The target is a DUF4232 domain-containing protein, shown here as what may be a single domain: MRAIPLTVTALAAALLLTACNGGGSKSGGGSSSSACEIGGVSLQIGSASVAPGAGDTGEIPVSMTNQSAPCTLDDFANVVLGAGGTEAKVPVLKGAKAQKLRLAKGDSATFTISYVRGKAGDKTSLDAKTVKITLPGTATSRSFPWSYGPVAGQGSGPNASVSAFQQAGD

The starting design was a 69-residue minibinder: HLSPEEQEMMRQMRIKMLRRMARRILMMAQMMAEMMARNGASPEARMMYRMMTAMYRYLTLRIEREQAQ

Predicted complex (target, then binder):
């Protein structure tokens, strides 16, 4: 049992030399689409329909424009509401279906955060102060102030939803 | 009966029309919310606002289903 390591080292070295000796060409030609990175896009919250009172729905459009190399949006944005030390993930809109979008430089896409306004001071309402958006397939986020009022609770989470990205025209 | 190319063109035209309708409904809802914030909300204005936001969500779902086909 104690003499096993010697053969593993030799095999690993041979594989690396073979890949390197291939003329410097990348061997993984199937690595095609890059996820849109938040640093390569213009991301902004558009003009909102702010819920006027408790129980009303508000609609918060989020727009992005790709300012970098062509990239993809595959799946939904990850949206997290922040209230002091509390975070709440916004679930995907029931019935929504994401389609993979490919965005050339200058192309735009939009999704919408829908929410139900909660009653101020209600224990089940989230007094949201921030919203954090992460693009699908990435780890980096961007935060915005949440100025749209408290968010009602629904079970263990916020009464809110994220729609799929739609490609926008100019 | 339509060719596959014609069916796809009709689907794209429906998507474009639905997007225009959704944008218009959202703009009207935004204007209504702003008016109610300034002037107070009558029951009629609040009901109309709720209908606009419900229609916006319906159109969003319709667009997503059309895109997934």
């Amino acid at each position: 049992m104690r003499a096993i390591p010697l053969t593993v080292t030799a095999l690993a070295a041979a594989l690396l030399l073979t890949a390197c000796n291939g003329g410097g060409s990348k061997s993984g030609g199937g690595s095609s689409s890059s996820a849109c990175e938040i640093g390569g896009v213009s991301l902004q919250i558009g003009s909102a329909s702010v819920a006027p009172g408790a129980g009303d729905t508000g609609e918060i459009p989020v727009s992005m424009t790709n300012q970098s190399a062509p990239c993809t949006l595959d799946d939904f944005a990850n949206v997290v509401l922040g209230a002091g030390g509390t975070e709440a993930k916004v679930p995907v809109l029931k019935g929504a279906k994401a389609q993979k979008l490919r965005l050339a430089k200058g192309d735009s896409a939009t999704f919408t955060i829908s929410y139900v306004r909660g009653k101020a001071g209600d224990k089940t309402s989230l007094d949201a102060k921030t919203v954090k958006i992460t693009l699908p397939g990435t780890a980096t986020s961007r935060s915005f102030p949440w100025s749209y009022g408290p968010v009602a609770g629904q079970g263990s989470g916020p009464n809110a939803s994220v729609s799929a990205f739609q490609q926008a025209g100019d | 009966h339509l060719s596959p190319e014609e069916q796809e063109m009709m689907r794209q035209m429906r998507i474009k029309m639905l997007r225009r309708m959704a944008r218009r409904i959202l703009m009207m809802a935004q204007m209504m919310a702003e008016m109610m914030a300034r002037n107070g909300a009558s029951p009629e204005a609040r009901m109309m606002y709720r209908m606009m936001t419900a229609m916006y969500r319906y159109l969003t779902l319709r667009i997503e289903r059309e895109q997934a086909q």

The binder laid two helices across a site made of strands and loops. Its first helix ran along target residues S47 to P52 and reached E59 and P61. Its second helix crossed the target's strand residues D56, T57, E59 and T112, then met the loops around L93 to Q99 and A164 to Q167. The site offered acidic side chains, exposed backbone for hydrogen bonds, and small nonpolar patches.

Nothing was measured in the lab: the structures and all effects on binding are a model's predictions. At each step, a script mutated the best design so far, called the parent.

## Step 1: A29K

Binder A29, in the first helix, only grazed target S49. Lysine was predicted to stabilize the complex, and this variant became the parent. K29 formed a salt bridge with target E59, while binder T53 moved its packing from E59 to T57. Reaching the acid with a long, positive side chain probably outweighed the packing lost against target P61 and T112.

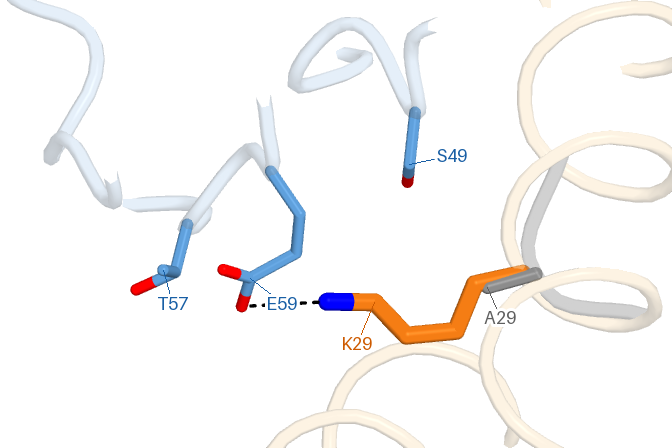
A29K beside target S49, T57 and E59, with the old side chain in gray, the new one in orange and target residues in blue. Each close-up shows one of several predicted models, with close polar atoms joined by dashes; the text counts only contacts that most of the models share.

## Step 2: Y56A

In the binder's second helix, Y56 rested against target E59. The alanine variant scored far below the parent, and the model could not place it reliably on the target. Trimming a broad ring to a methyl group likely removed support from the middle of the interface.

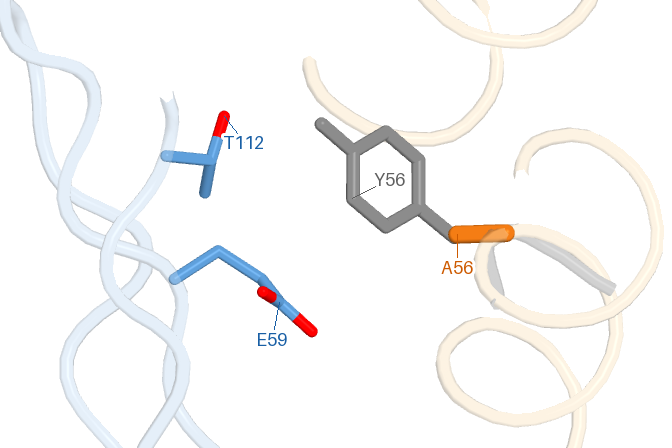
Y56A superimposed on the parent's pose, with target E59 and T112.

## Step 3: Y49N

Binder Y49 lay against target P52 and hydrogen-bonded to S49 and the backbone of T57. Asparagine was predicted to destabilize the complex. N49 only brushed target P52, D56 and T57, and binder K29 lost its salt bridge. Asparagine can form hydrogen bonds, but it seems too short to reach the tyrosine's partners or cover the proline.

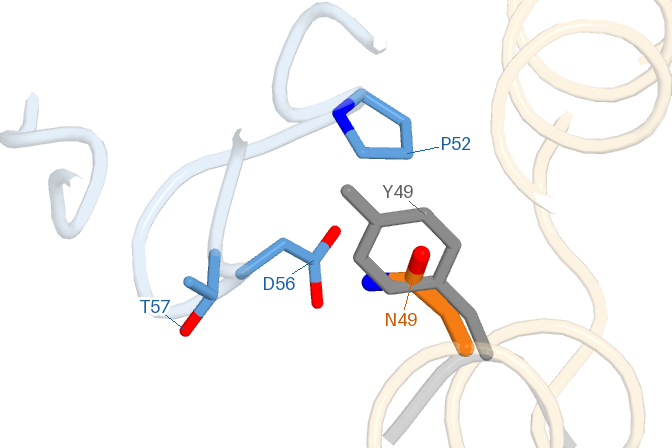
Y49N near target P52, D56 and T57, with the parent overlaid on the new pose.

## Step 4: R46A/Y49F

Binder R46 made a salt bridge with target D56 and a hydrogen bond to the backbone of A54, while Y49 engaged target S49, P52 and T57. The double mutant fell far below the parent and had no dependable binding pose. It lacked both the arginine's charge and the tyrosine's hydroxyl, so lost polar contacts are a plausible cause, though neither mutation can be singled out.

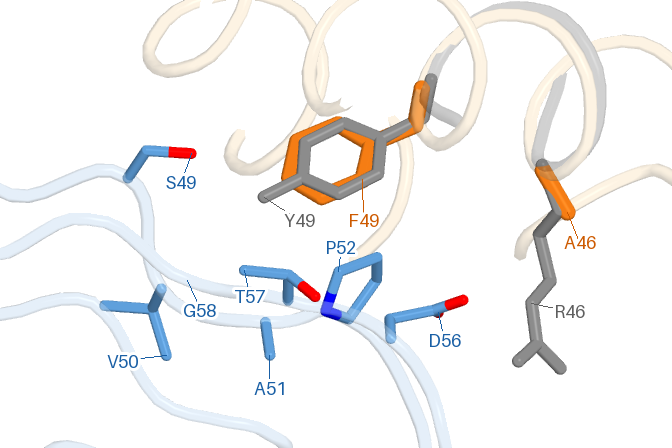
R46A/Y49F placed on the parent's pose, with target S49 to P52 and D56 to G58.

## Step 5: A33L

Binder A33 sat just within reach of target S49 and V50. With leucine there, the design scored below the parent. L33 did pack against target V50 and P52, but the binder shifted, and its Q30 lost packing along target S47 to S49. The added bulk apparently gained local contact at the expense of the neighboring fit.

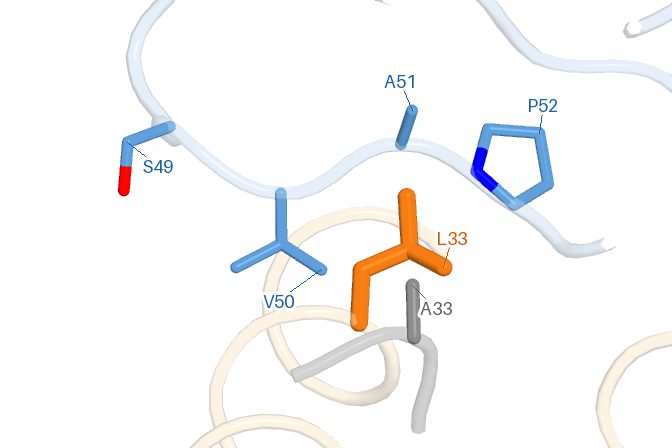
A33L beside target S49, V50, A51 and P52.

## Step 6: K29H/A33E

In the parent, K29 paired with target E59, and A33 lay lightly against target S49 and V50. Changing both was predicted to destabilize the complex severely, and no trustworthy pose emerged. Histidine is shorter than lysine and mostly neutral, while glutamate adds bulk and negative charge near an acidic surface. Either change, or both, could be responsible.

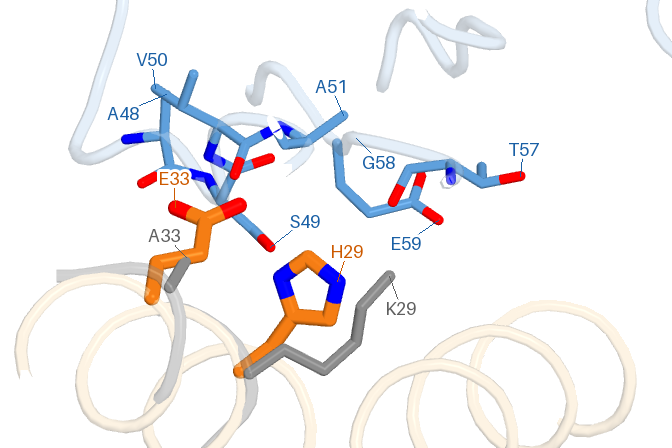
K29H/A33E superimposed on the parent's pose, with target A48 to A51 and T57 to E59.

## Step 7: K29N

This mutation replaced only binder K29, the salt-bridge partner of target E59. The variant scored about level with the parent, which was retained. N29 had no lasting contact with the target, but the binder settled differently, gaining contacts with target V50, A51 and P61 while Q30 let go of S47. The new arrangement may have compensated for the missing salt bridge.

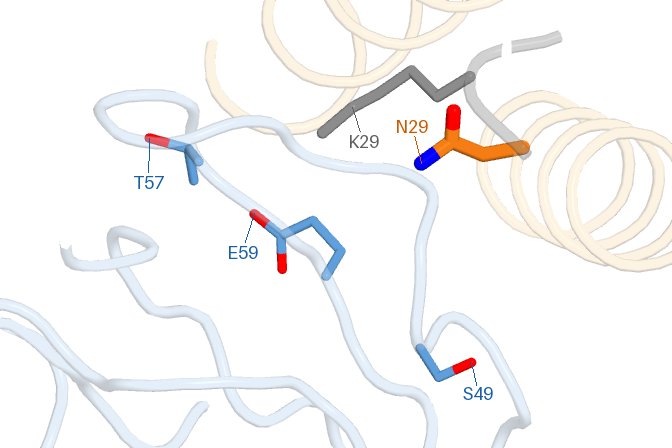
K29N with target S49, T57 and E59.

## Step 8: E64K

Near the end of the binder's second helix, E64 packed against target A164 and hydrogen-bonded to its backbone. Reversing the charge put the design far below the parent, with no reliable placement on the target. Glutamate can accept a hydrogen bond from a backbone NH, whereas lysine's charged tip can only donate, which may explain the mismatch with this loop.

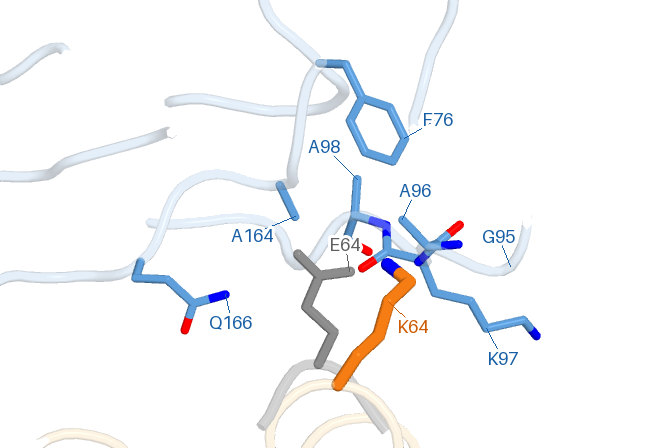
E64K placed on the parent's pose, with target residues including A96, K97, A164 and Q166.

## Step 9: A33I

Binder A33, with its faint contact to target S49 and V50, was changed to isoleucine. The mutation was predicted to destabilize the complex. I33 packed against target S49, but binder Y49 lost its hydrogen bond to that same serine. As with leucine, a larger side chain here seems to have disturbed a neighbor's more useful interaction.

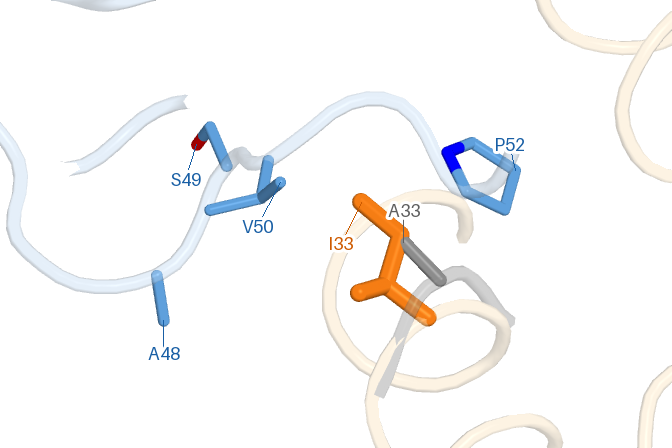
A33I beside target A48, S49, V50 and P52.

## Step 10: Y56L

Leucine replaced binder Y56, whose ring leaned on target E59. This design scored far below the parent, and its position on the target was uncertain. Together with the alanine result, that suggests nonpolar character alone is insufficient here. The tyrosine's reach, flat shape or hydroxyl may be what counts.

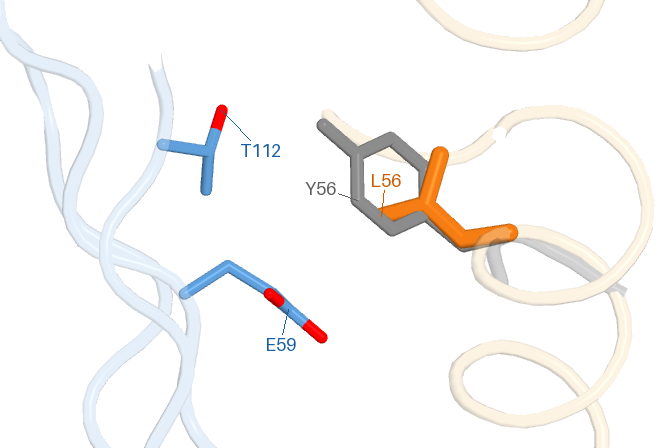
Y56L superimposed on the parent's pose, near target E59 and T112.

## Step 11: R50Y/Q67Y

Binder R50 made only glancing contact with target D56, while Q67 packed against target Q99 and hydrogen-bonded to it. The two tyrosines were predicted to destabilize the complex greatly, leaving no credible pose. Removing positive charge near D56 may have hurt, as may putting a rigid ring beside Q99, but the effects cannot be separated.

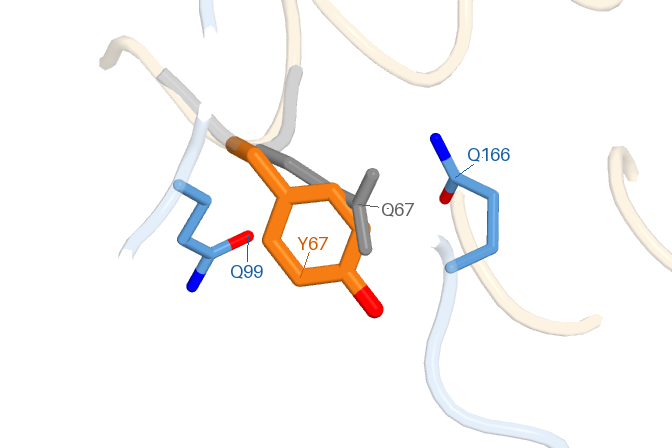
The Q67Y mutation placed on the parent's pose, with target Q99 and Q166.

## Step 12: T60I

Binder T60, in the second helix, had no consistent contact with the target. Isoleucine scored above the parent and was carried forward alongside A29K. I60 lightly touched target L93, S163 and Q166, and packing appeared elsewhere: binder L26 on P61, A33 on P52 and Y56 on T112. Isoleucine keeps threonine's branching but is larger and nonpolar, so it may have suited L93 and helped seat the helices.

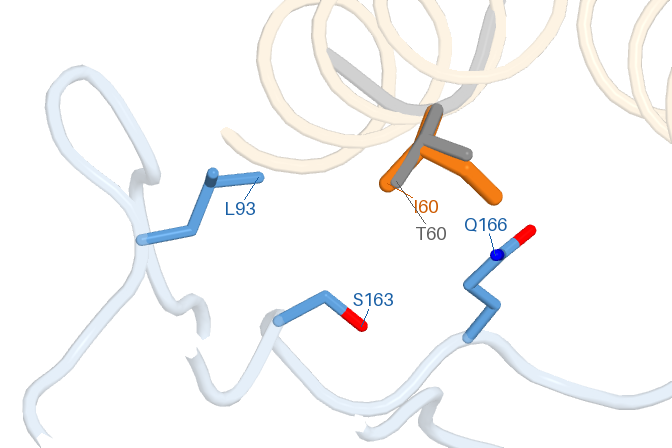
T60I near target L93, S163 and Q166, with the previous parent overlaid on the new pose.

## Step 13: M32L

Binder M32, in the first helix, made no sustained contact with the target. The leucine variant came in below the parent. L32 did not engage the target either, and the only contact change was added packing between binder Y49 and target D56. The contacts do not explain this result.

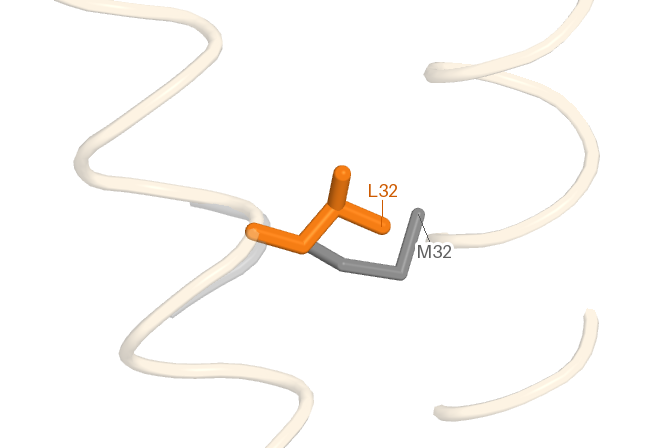
M32L, with no target residue close enough to draw.

## Step 14: K29L

In the current parent, K29 packed against target E59, formed a salt bridge with it and hydrogen-bonded to the backbone of T57. Leucine was predicted to destabilize the complex sharply, and the model found no convincing pose. Lost charge is unlikely to be the whole reason, since asparagine was tolerated in the earlier parent. A bulky nonpolar group probably fits poorly against this polar patch.

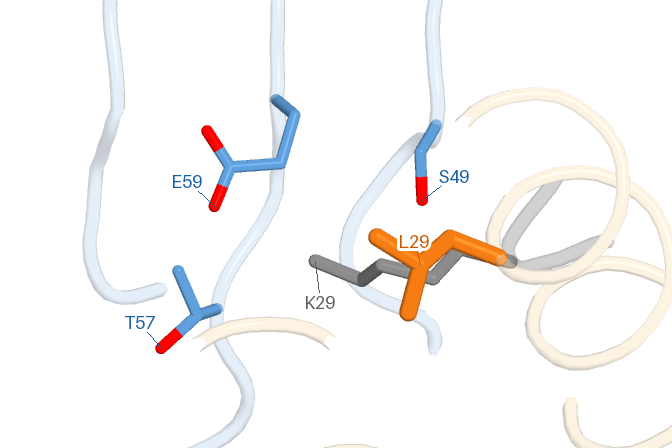
K29L with target S49, T57 and E59.

## Step 15: I25V

Binder I25 had no persistent partner on the target. Shortening it to valine left the predicted stability essentially unchanged, and the parent was kept. V25 also stayed out of the interface, as might be expected for a conservative change with little effect on the fit.

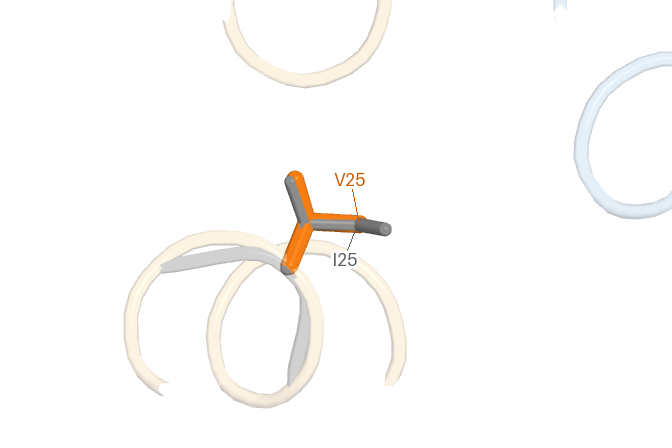
I25V with the parent overlaid on the new pose and no target residue near enough to show.

## Step 16: Y49M/A68D

Binder Y49 covered target P52 and hydrogen-bonded to S49 and the T57 backbone, while A68 skimmed target K97 and Q99. The pair scored below the parent. M49 preserved the packing on P52 but lost the hydrogen bonds, and D68 remained as peripheral as the alanine. Those missing bonds would fit the Y49N result, although a contribution from A68D cannot be excluded.

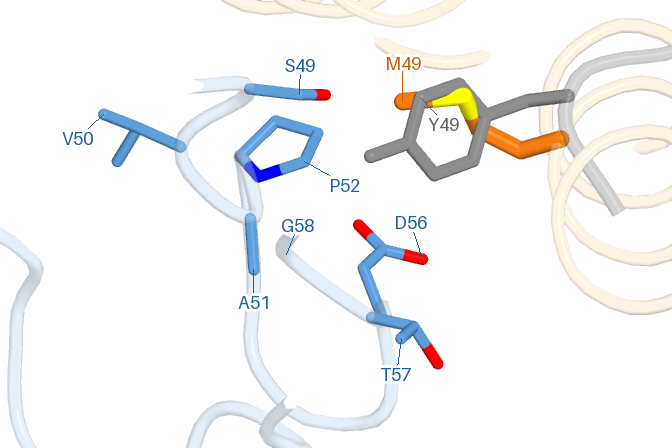
The Y49M mutation with target S49 to P52 and D56 to G58.

## Step 17: A54P/I63T

Binder A54 had no regular contact with the target, and I63 packed against target Q166. Together, the mutations were predicted to stabilize the complex, and both entered the parent. P54 stayed off the target, and T63 only grazed Q166. Binder R19 moved from target Q167 to a hydrogen bond with Q166, and binder K16 gained packing on D170.

The smaller threonine may have freed Q166 for R19, or proline, which usually strains a helix, may have adjusted its shape. Neither was tested alone, so the gain belongs to the pair.

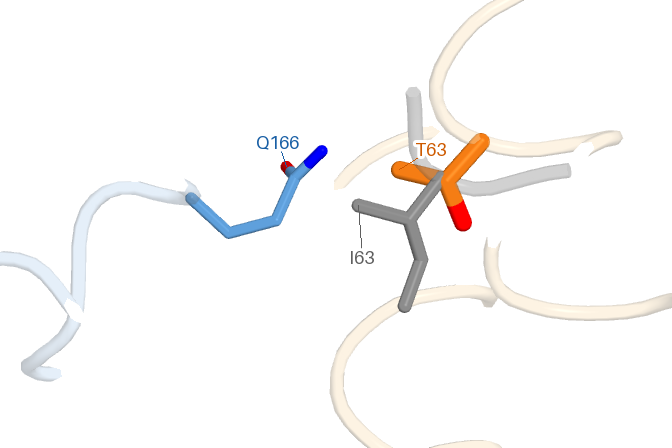
The I63T mutation beside target Q166.

## Step 18: L61Y

Binder L61 nestled against L93, G95 and A96 in a target loop. Tyrosine scored far below the parent and was not kept. Y61 held no stable contact, and packing was also lost between binder R57 and target L93, Y56 and T112, and K16 and D170. The ring was probably too large for the space leucine filled, unsettling distant parts of the interface.

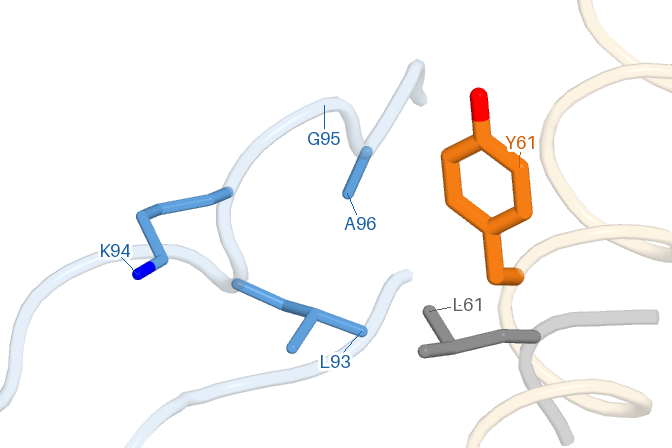
L61Y beside target L93, K94, G95 and A96.

## The resulting design

The best design came from step 17 and carried A29K/A54P/T60I/I63T: HLSPEEQEMMRQMRIKMLRRMARRILMMKQMMAEMMARNGASPEARMMYRMMTPMYRYLILRTEREQAQ

It scored far above the starting design, and its interface was predicted with confidence.

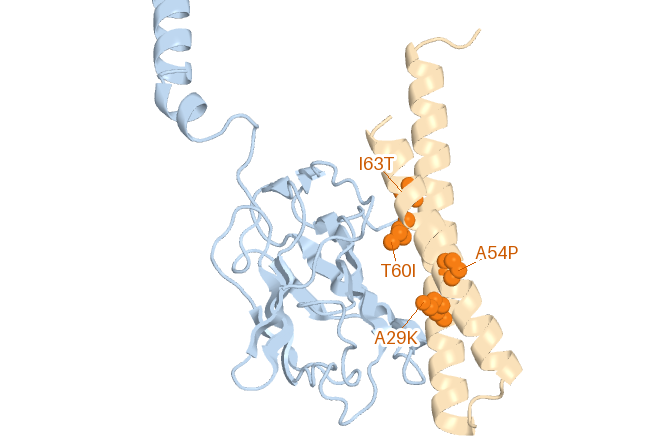
The whole final complex, with the target in pale blue, the binder in pale orange and side chains that differ from the start as orange spheres.

## What this target wants

The predictions favor positive side chains facing the target's acidic strand, with binder R46 and R50 at D56 and K29 at E59. Position 29 tolerated asparagine in a shifted pose but fared badly with leucine. They also favor tyrosine at binder positions 49 and 56, where it combines packing with hydrogen bonding: Y49 against target S49, P52 and T57, and Y56 against E59 and T112. Every variant that replaced either scored lower.

Toward the other end of the site, the model prefers aliphatic side chains, binder I60 and L61, against the target's L93 loop. It also favors glutamate at binder position 64, which in the final design hydrogen-bonded to the backbone of target K97 and A164. Proline at 54 and threonine at 63 are supported only in combination.

The changes to avoid, on these predictions, are added bulk at binder position 33, a large ring at 61 and lysine at 64. A new contact is worth checking against its surroundings, because larger side chains at 33 gained packing while their neighbors lost contacts, and the designs scored lower.